The target was a PTS EIIB type-3 domain-containing protein from Lactobacillaceae.

Target sequence: MTKVLIVCGSGISSQLLKESAMRSTEAYHTDITFESTSFLNAPQEMDDSDLVLVAPQVSYHYEQLTAAHDRVEQIPDDIYAWLNGESLVKFTMRELDKNKVNE

Starting minibinder sequence: NPSDLDSPAGQARARRRMLRFLAEIDSNPAGVLVAPELLEAITRATTTREHLAVIRRMKAKHKALQ

Computed backbone of the complex, before any changes:
């Protein structure tokens, strides 16, 4: 089970995106699960996550998060703005494939 | 103007409006918690027009609770 953490300001908007994405993961029968959190709580959950996705509203904290985890990516504005869960799942699979083989 | 919404510039404006609204939700979650059916509707929406229509309904409900 691949764990993906979505980070936003307070954990509320990321919860909405998580729920949209989980409907798509269920439909695609993928082994990805999403969790949502606030920026303040992210350090407590990042170590257990395979990938950390950062909401546009907290992108100014991106560098701080990359210091604490080796797999941090920013979520495209179009995916986050429209809470597009299907696009998030596809984006996530592409990012995971980039790290699939490190030789 | 509906035709303006379909243009790249109109889409960019709508995207910024939506991102601002999501930031507002994070700052004041009470409005989100009181309308679970609207939360469900926004997660199922697939077009910009559908998303904006749901956001307008959520904003109206949030204002009514103040």
């Amino acid at each position: 089970m691949t764990k993906v953490l979505i980070v936003c300001g307070s954990g509320i908007s990321s919860q909405l995106l998580k729920e949209s994405a989980m409907r798509s993961t269920e439909a695609y029968h993928t082994d990805i699960t999403f969790e949502s959190t606030s920026f303040l709580n992210a350090p407590q959950e990042m170590d257990d996550s395979d990938l950390v996705l950062v909401a546009p509203q907290v992108s100014y904290h991106y560098e701080q998060l990359t210091a604490a985890h080796d797999r941090v990516e920013q979520i495209p504005d179009d995916i986050y703005a429209w809470l597009n869960g299907e696009s998030l799942v596809k984006f996530t699979m592409r990012e995971l494939d980039k790290n699939k083989v490190n030789e | 103007n509906p035709s303006d919404l379909d243009s790249p510039a109109g889409q960019a404006r709508a995207r910024r409006r939506m991102l601002r609204f999501l930031a507002e939700i994070d700052s004041n979650p009470a409005g989100v918690l009181v309308a679970p059916e609207l939360l469900e509707a926004i997660t199922r929406a697939t077009t910009t027009r559908e998303h904006l229509a749901v956001i307008r309904r959520m904003k109206a409900k949030h204002k009514a609770l103040q």

All structures and binding outcomes here were predicted by computation, and none was measured in an assay.

## Variant 1: Q11T

Binder Q11, in helix 1, only grazed target W82. Introduced into this binder, Q11T was a large improvement for predicted binding, and the variant became the template, the best design so far and the base for further substitutions.

T11 made no lasting target contact, so the benefit was probably indirect. In helix 2, binder A35 now met target L16, L39 met target L83, and E40 formed a salt bridge with target R23, although the bridge from binder R15 to target D78 was among the contacts lost.

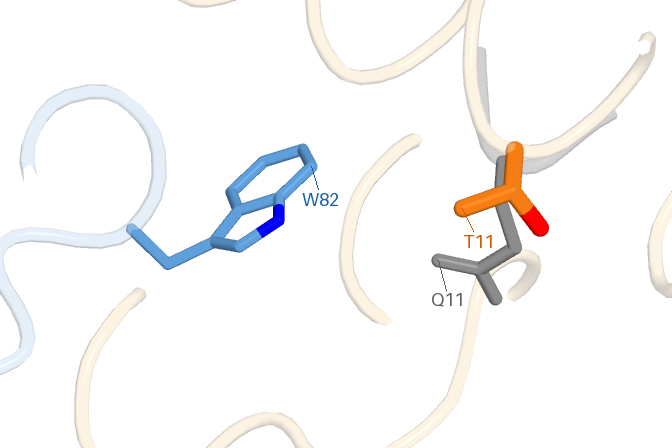
Q11T near target W82, with the old side chain gray, the new one orange and target residues blue. These views use one predicted model apiece and draw its polar contacts as dashes; a bond that most other predictions lack is treated as absent in the text.

## Variant 2: R15H

Binder R15, in helix 1, lay against target D77, D78 and A81. Once R15H was in the sequence, predicted affinity was far lower, and the template stood. No reliable bound structure emerged. Histidine, shorter and mostly uncharged, probably suited this acidic patch less well than arginine.

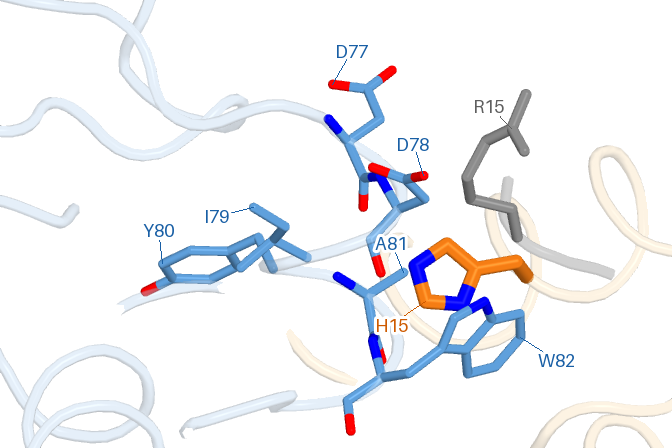
R15H laid onto the template's pose, beside target D77 to W82.

## Variant 3: D4E+A23D+L39F

Binder D4, in a loop, had no lasting contact, A23 in helix 1 grazed target Q57, and L39 in helix 2 rested on target L16 and L83. This set underperformed the template in predicted binding and was dropped.

E4 stayed free and D23 still only grazed target Q57. F39 kept target L16 but traded L83 for S20 and R23. Losing a hydrophobic partner may have mattered, but no substitution was isolated.

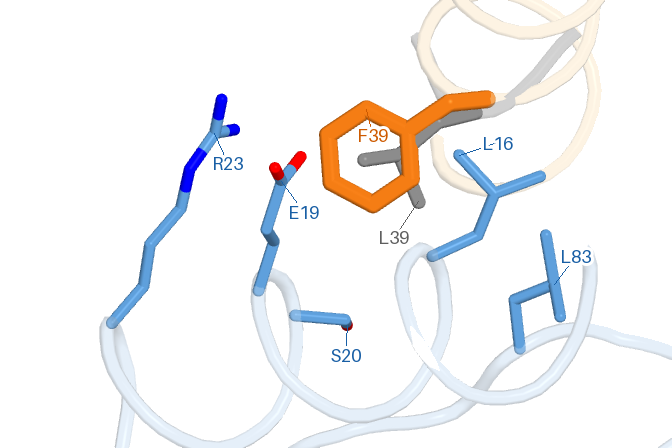
L39F among target L16, E19, S20, R23 and L83.

## Variant 4: L38K

Binder L38, in helix 2, made only glancing contact with target L16. Given L38K, expected binding was greatly diminished, and leucine stayed. The variant could not be placed reliably on the target. So faint a contact hardly explained this; the charge may instead have disturbed the binder's own hydrophobic packing.

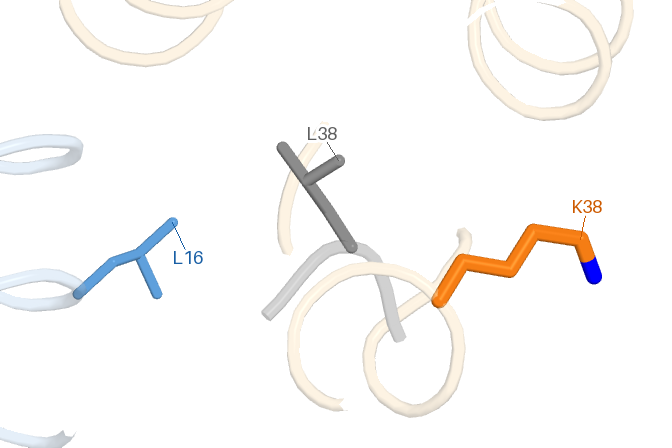
L38K laid onto the template's pose, near target L16.

## Variant 5: R15P

Proline replaced binder R15, which touched target D77, D78 and A81. Judged against the template, the variant's predicted hold was far looser, and it was discarded.

P15 had no steady partner, and helix 2 lost contacts with target I12, L83 and R23. Proline removed the positive charge and, lacking a backbone NH, probably distorted helix 1.

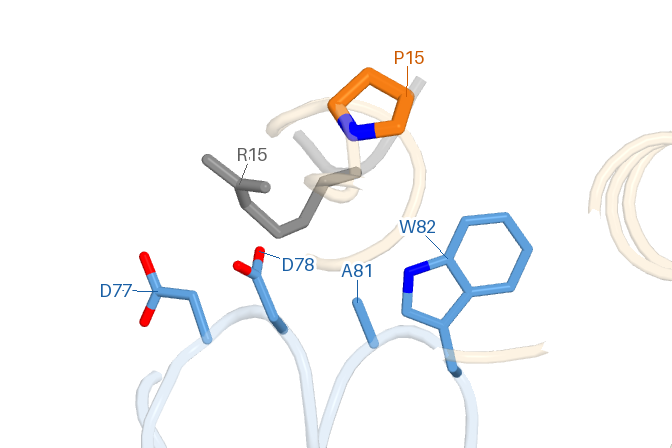
R15P beside target D77, D78, A81 and W82.

## Variant 6: R15Y+L22P+T43V

In binder helix 1, R15 faced the target's acidic patch and L22 sat on target S13 and Y80. Binder T43, in helix 2, brushed target S20, W82 and L83. Predicted binding went down sharply, and the set was not kept. No dependable complex was modelled. A proline within helix 1 was a plausible cause, as was the lost charge.

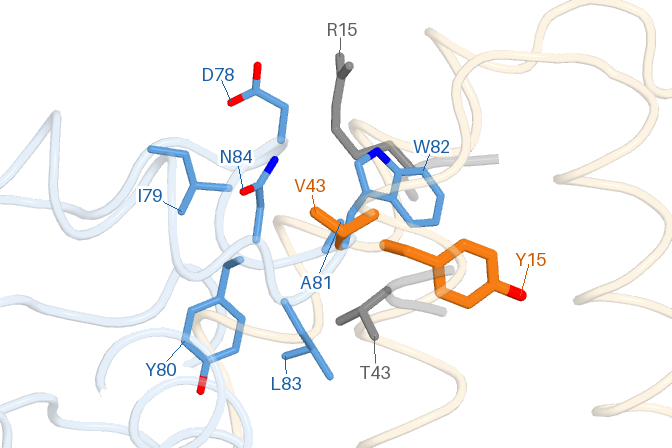
R15Y and T43V laid onto the template's pose, beside target D78 to N84.

## Variant 7: R15E+D26P+L38I

Binder D26, in helix 1, hydrogen-bonded to target S10, S13 and Q57 and to the backbone of I12 and S13. Binder R15 met the acidic patch, and L38 grazed target L16. Together these substitutions were a major setback for predicted binding and were dropped.

The binder's placement was uncertain. Proline could not replace aspartate's side-chain hydrogen bonds, and E15 was probably repelled by target D77 and D78, though the effects were not separated.

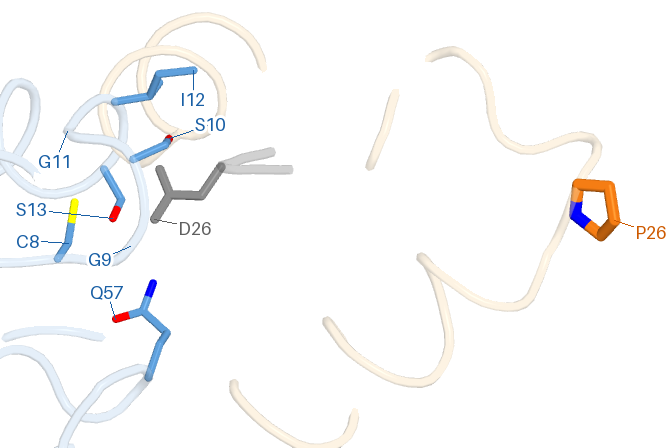
D26P laid onto the template's pose, beside target C8 to S13 and Q57.

## Variant 8: L22Q+T43L+H51W

Binder L22 contacted target S13 and Y80, T43 skimmed target S20, W82 and L83, and H51 in helix 3 leaned on target W82. With these substitutions in place, computed affinity was much lower, and the template remained. No trustworthy pose resulted. Polar glutamine in a hydrophobic contact, or added bulk at 43 and 51, could have been responsible.

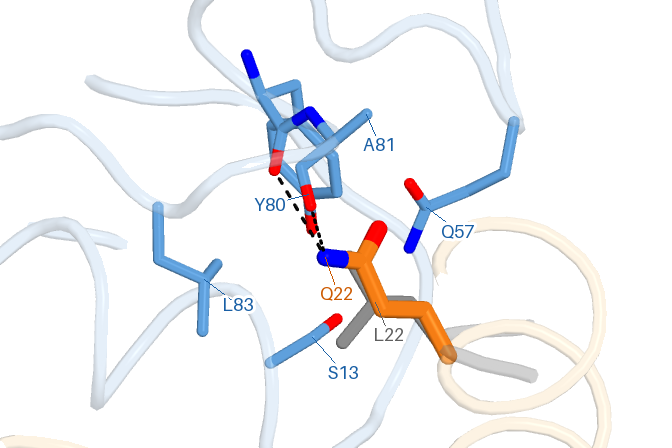
L22Q with target S13, Q57, Y80, A81 and L83.

## Variant 9: A23D+L39F+H51R

Binder A23 grazed target Q57, L39 rested on target L16 and L83, and H51 met target W82. This set outperformed the template in predicted binding and became the new template, with Q11T retained.

D23 now pressed against target Q57, F39 spread across target L16, E19, S20 and R23, and R51 stayed on target W82. Binder R15 lost target A81. Since A23D+L39F had fared worse alongside D4E, H51R was a likely contributor, perhaps through a cation–π interaction with the tryptophan ring. The absence of D4E could also have mattered.

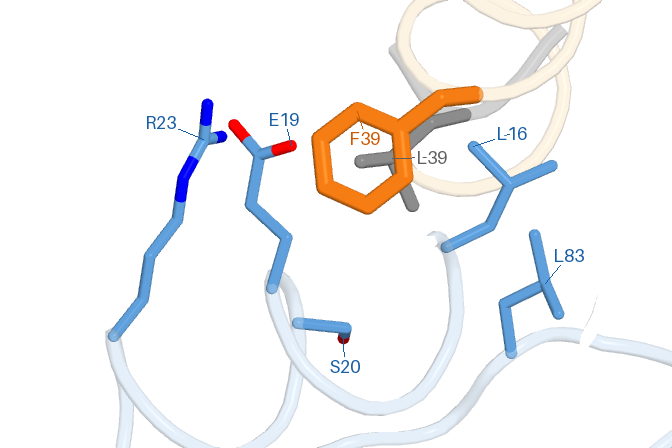
L39F facing target L16, E19, S20, R23 and L83.

## Variant 10: M18Q+L19V+D26K

In binder helix 1, M18 touched target A81 and W82, while L19 nestled among target P56, D77, Y80 and A81. Binder D26 hydrogen-bonded to target S10, I12 and S13. Given this set, modelled binding was severely diminished, and it was rejected.

No convincing complex emerged. Lysine could not accept hydrogen bonds as aspartate had, and the other substitutions probably weakened hydrophobic packing, so any could have contributed.

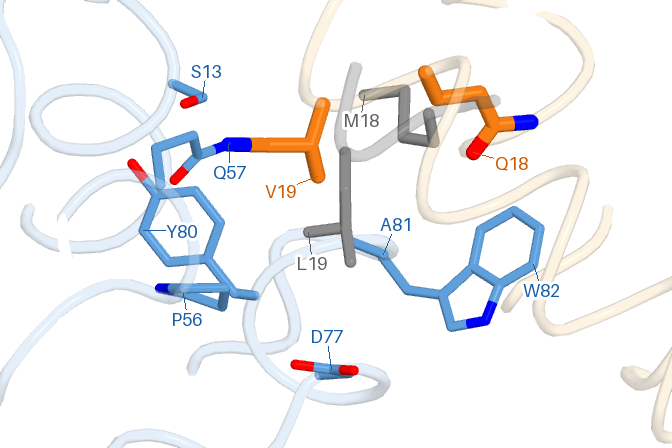
L19V and M18Q with target P56, D77, Y80, A81 and W82.

## Variant 11: M18I

Binder M18 lay against target A81 and W82. Relative to the template, the M18I variant's predicted hold was much looser, so methionine stayed.

I18 kept both partners and helix 1 gained contacts, but in helix 2, A35, F39 and I42 lost target L16, R23 and W82, respectively. The stiffer, β-branched isoleucine may have changed how the helices sat on the target.

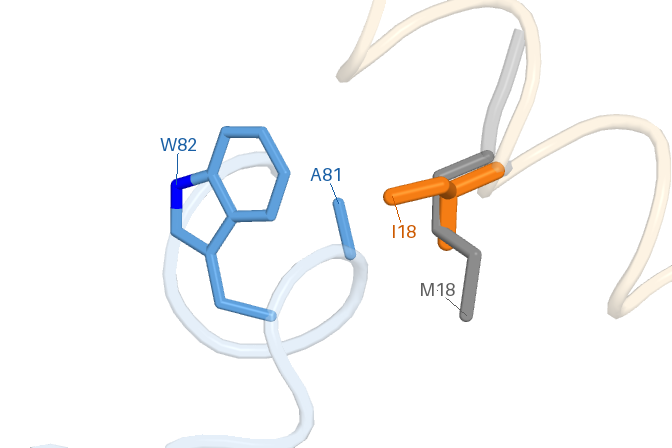
M18I against target A81 and W82.

## Variant 12: D23G+R51P+I55L

Binder D23 contacted target Q57, and R51 and I55 in helix 3 both touched target W82. Predicted binding went down steeply, and the template was unchanged.

P51 still met target W82, but L55 had no steady contact, G23 only grazed target Q57, and binder E40 lost its salt bridge. Glycine and proline both tend to destabilize helices, which probably added to the cost.

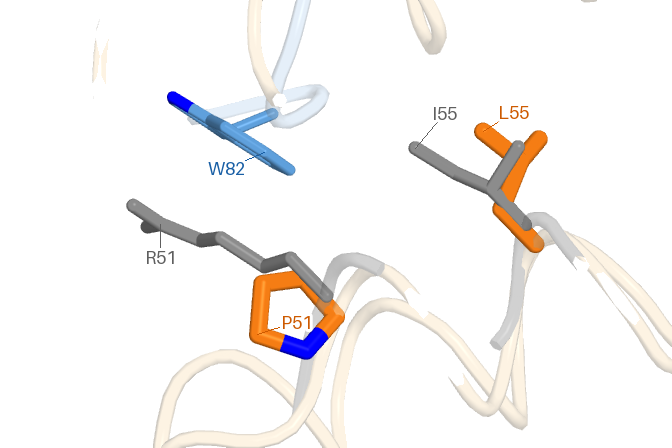
R51P and I55L near target W82.

## Variant 13: F39H

Binder F39 covered target L16, E19, S20 and R23. F39H was a large setback for predicted binding and was not carried forward.

H39 hydrogen-bonded to target E19 but left the other partners, while binder A35 lost target L16 and I42 lost target W82. The polar bond apparently could not replace broad nonpolar coverage of this target helix.

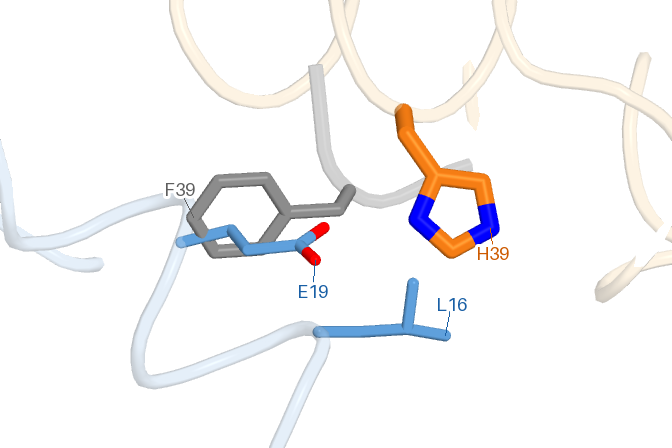
F39H near target L16 and E19, with the template laid onto the variant's pose.

## Variant 14: A35L

Binder A35, in helix 2, sat against target L16. Once A35L was in the sequence, predicted affinity was lower, and alanine was retained. L35 reached both target I12 and L16, but binder I25 lost target I12. The larger side chain may simply have displaced a useful neighbor.

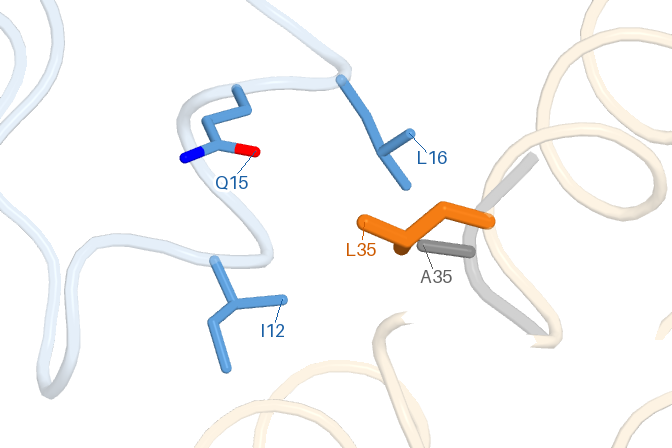
A35L with target I12, Q15 and L16.

## Variant 15: R15P+F39L+R51K

Binder R15 met target D77 and D78, F39 lay along the target helix from L16 to R23, and R51 touched target W82. This set fell far short of the template in predicted binding and was dropped. It gave no reliable pose. R15P had been damaging alone and may have sufficed, leaving the other effects unknown.

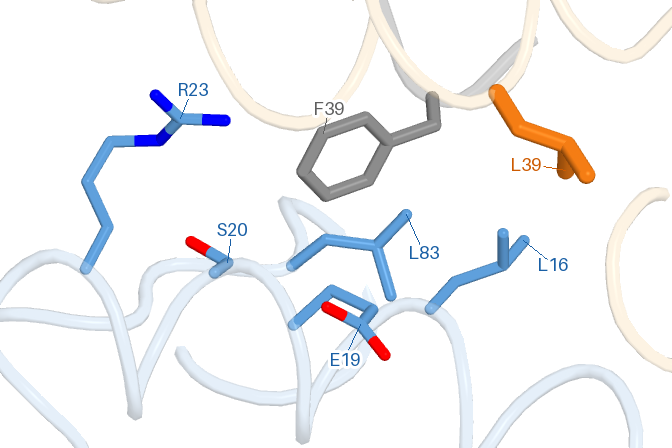
F39L among target L16, E19, S20, R23 and L83.

## Variant 16: A14W+F39V+R51W

Binder A14, in helix 1, and R51 both touched target W82, while F39 spanned target L16, E19, S20 and R23. Given these substitutions, expected binding was greatly diminished, and none was kept. The bound arrangement was uncertain. Two new tryptophans may have crowded target W82, and valine was probably too short to stand in for phenylalanine.

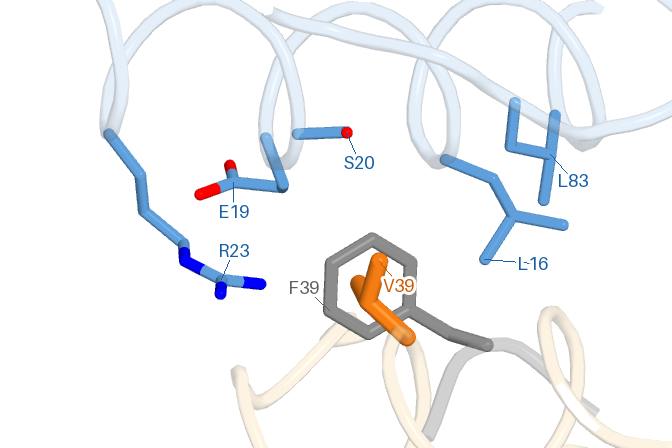
F39V beside target L16, E19, S20, R23 and L83.

## Variant 17: I42K

Binder I42, in helix 2, was tucked against target W82 and L83. Judged against the template, the I42K variant's modelled hold was far looser, and isoleucine stayed.

K42 kept target L83 and hydrogen-bonded to its backbone but lost W82. The new bond probably did not repay the cost of putting a charge in a hydrophobic patch.

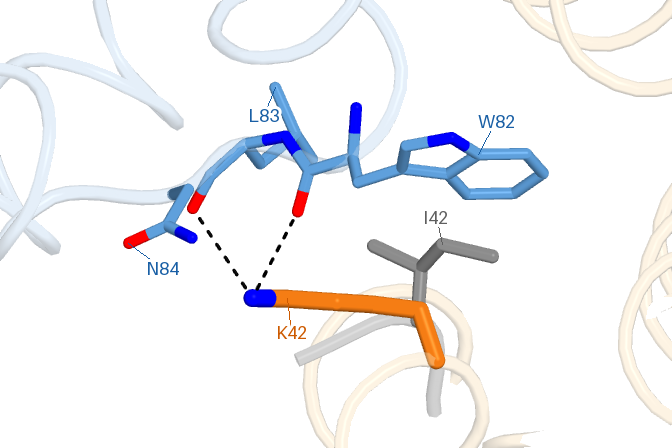
I42K with target W82, L83 and N84.

## Variant 18: R51I

Binder R51 rested on target W82. With R51I, predicted binding went down sharply, so arginine was retained. I51 made no lasting contact, and the binder adopted a different pose, suggesting that arginine's long reach to the tryptophan had helped orient it.

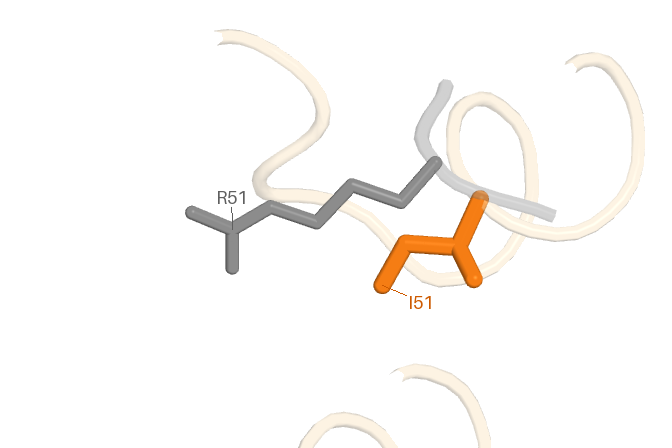
R51I, with the template laid onto the variant's pose and no target residue near enough to draw.

## Variant 19: R15K+V32D+E40S

Binder R15 touched target D77 and D78. In helix 2, V32 met target I12 and E40 formed a salt bridge with target R23. This set was roughly neutral for predicted binding, and the template stood.

K15 formed a salt bridge with target D78 and also touched D77, A81 and W82. D32 only grazed target I12, S40 had no steady partner, and binder D26 lost its hydrogen bonds to target S10. Gains and losses may have cancelled.

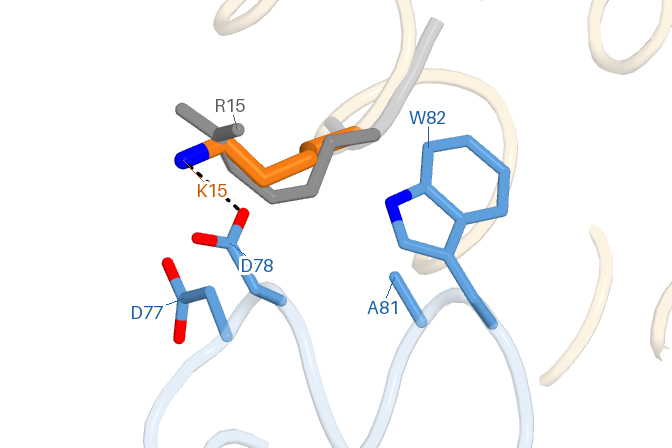
R15K beside target D77, D78, A81 and W82.

## Final design

The best design was variant 9, carrying Q11T+A23D+L39F+H51R, with far better predicted binding than the start.

Final sequence: NPSDLDSPAGTARARRRMLRFLDEIDSNPAGVLVAPELFEAITRATTTRERLAVIRRMKAKHKALQ

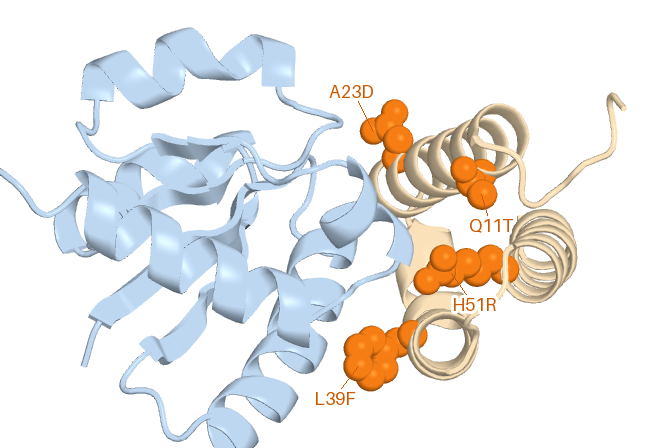
The final complex, with the target pale blue, the binder pale orange and side chains that differ from the start as orange spheres.

## What the target wanted

In binder helix 1, the predictions favored a long, positive side chain at 15, facing target D77 and D78, and methionine over isoleucine at 18. Binder L19 and L22 packed around target Y80, and D26 hydrogen-bonded to target S10, I12 and S13, though these positions were only changed in combinations. Threonine was favored over glutamine at 11 despite making no steady contact.

In binder helices 2 and 3, the predictions favored small A35 against target L16, hydrophobic I42 against target W82 and L83, and R51 on target W82. Binder F39 suited the target helix from L16 to R23 when accompanied by D23 and R51. They disfavored prolines in helices, lysine at 38 or 42, histidine at 15 or 39, and isoleucine at 51.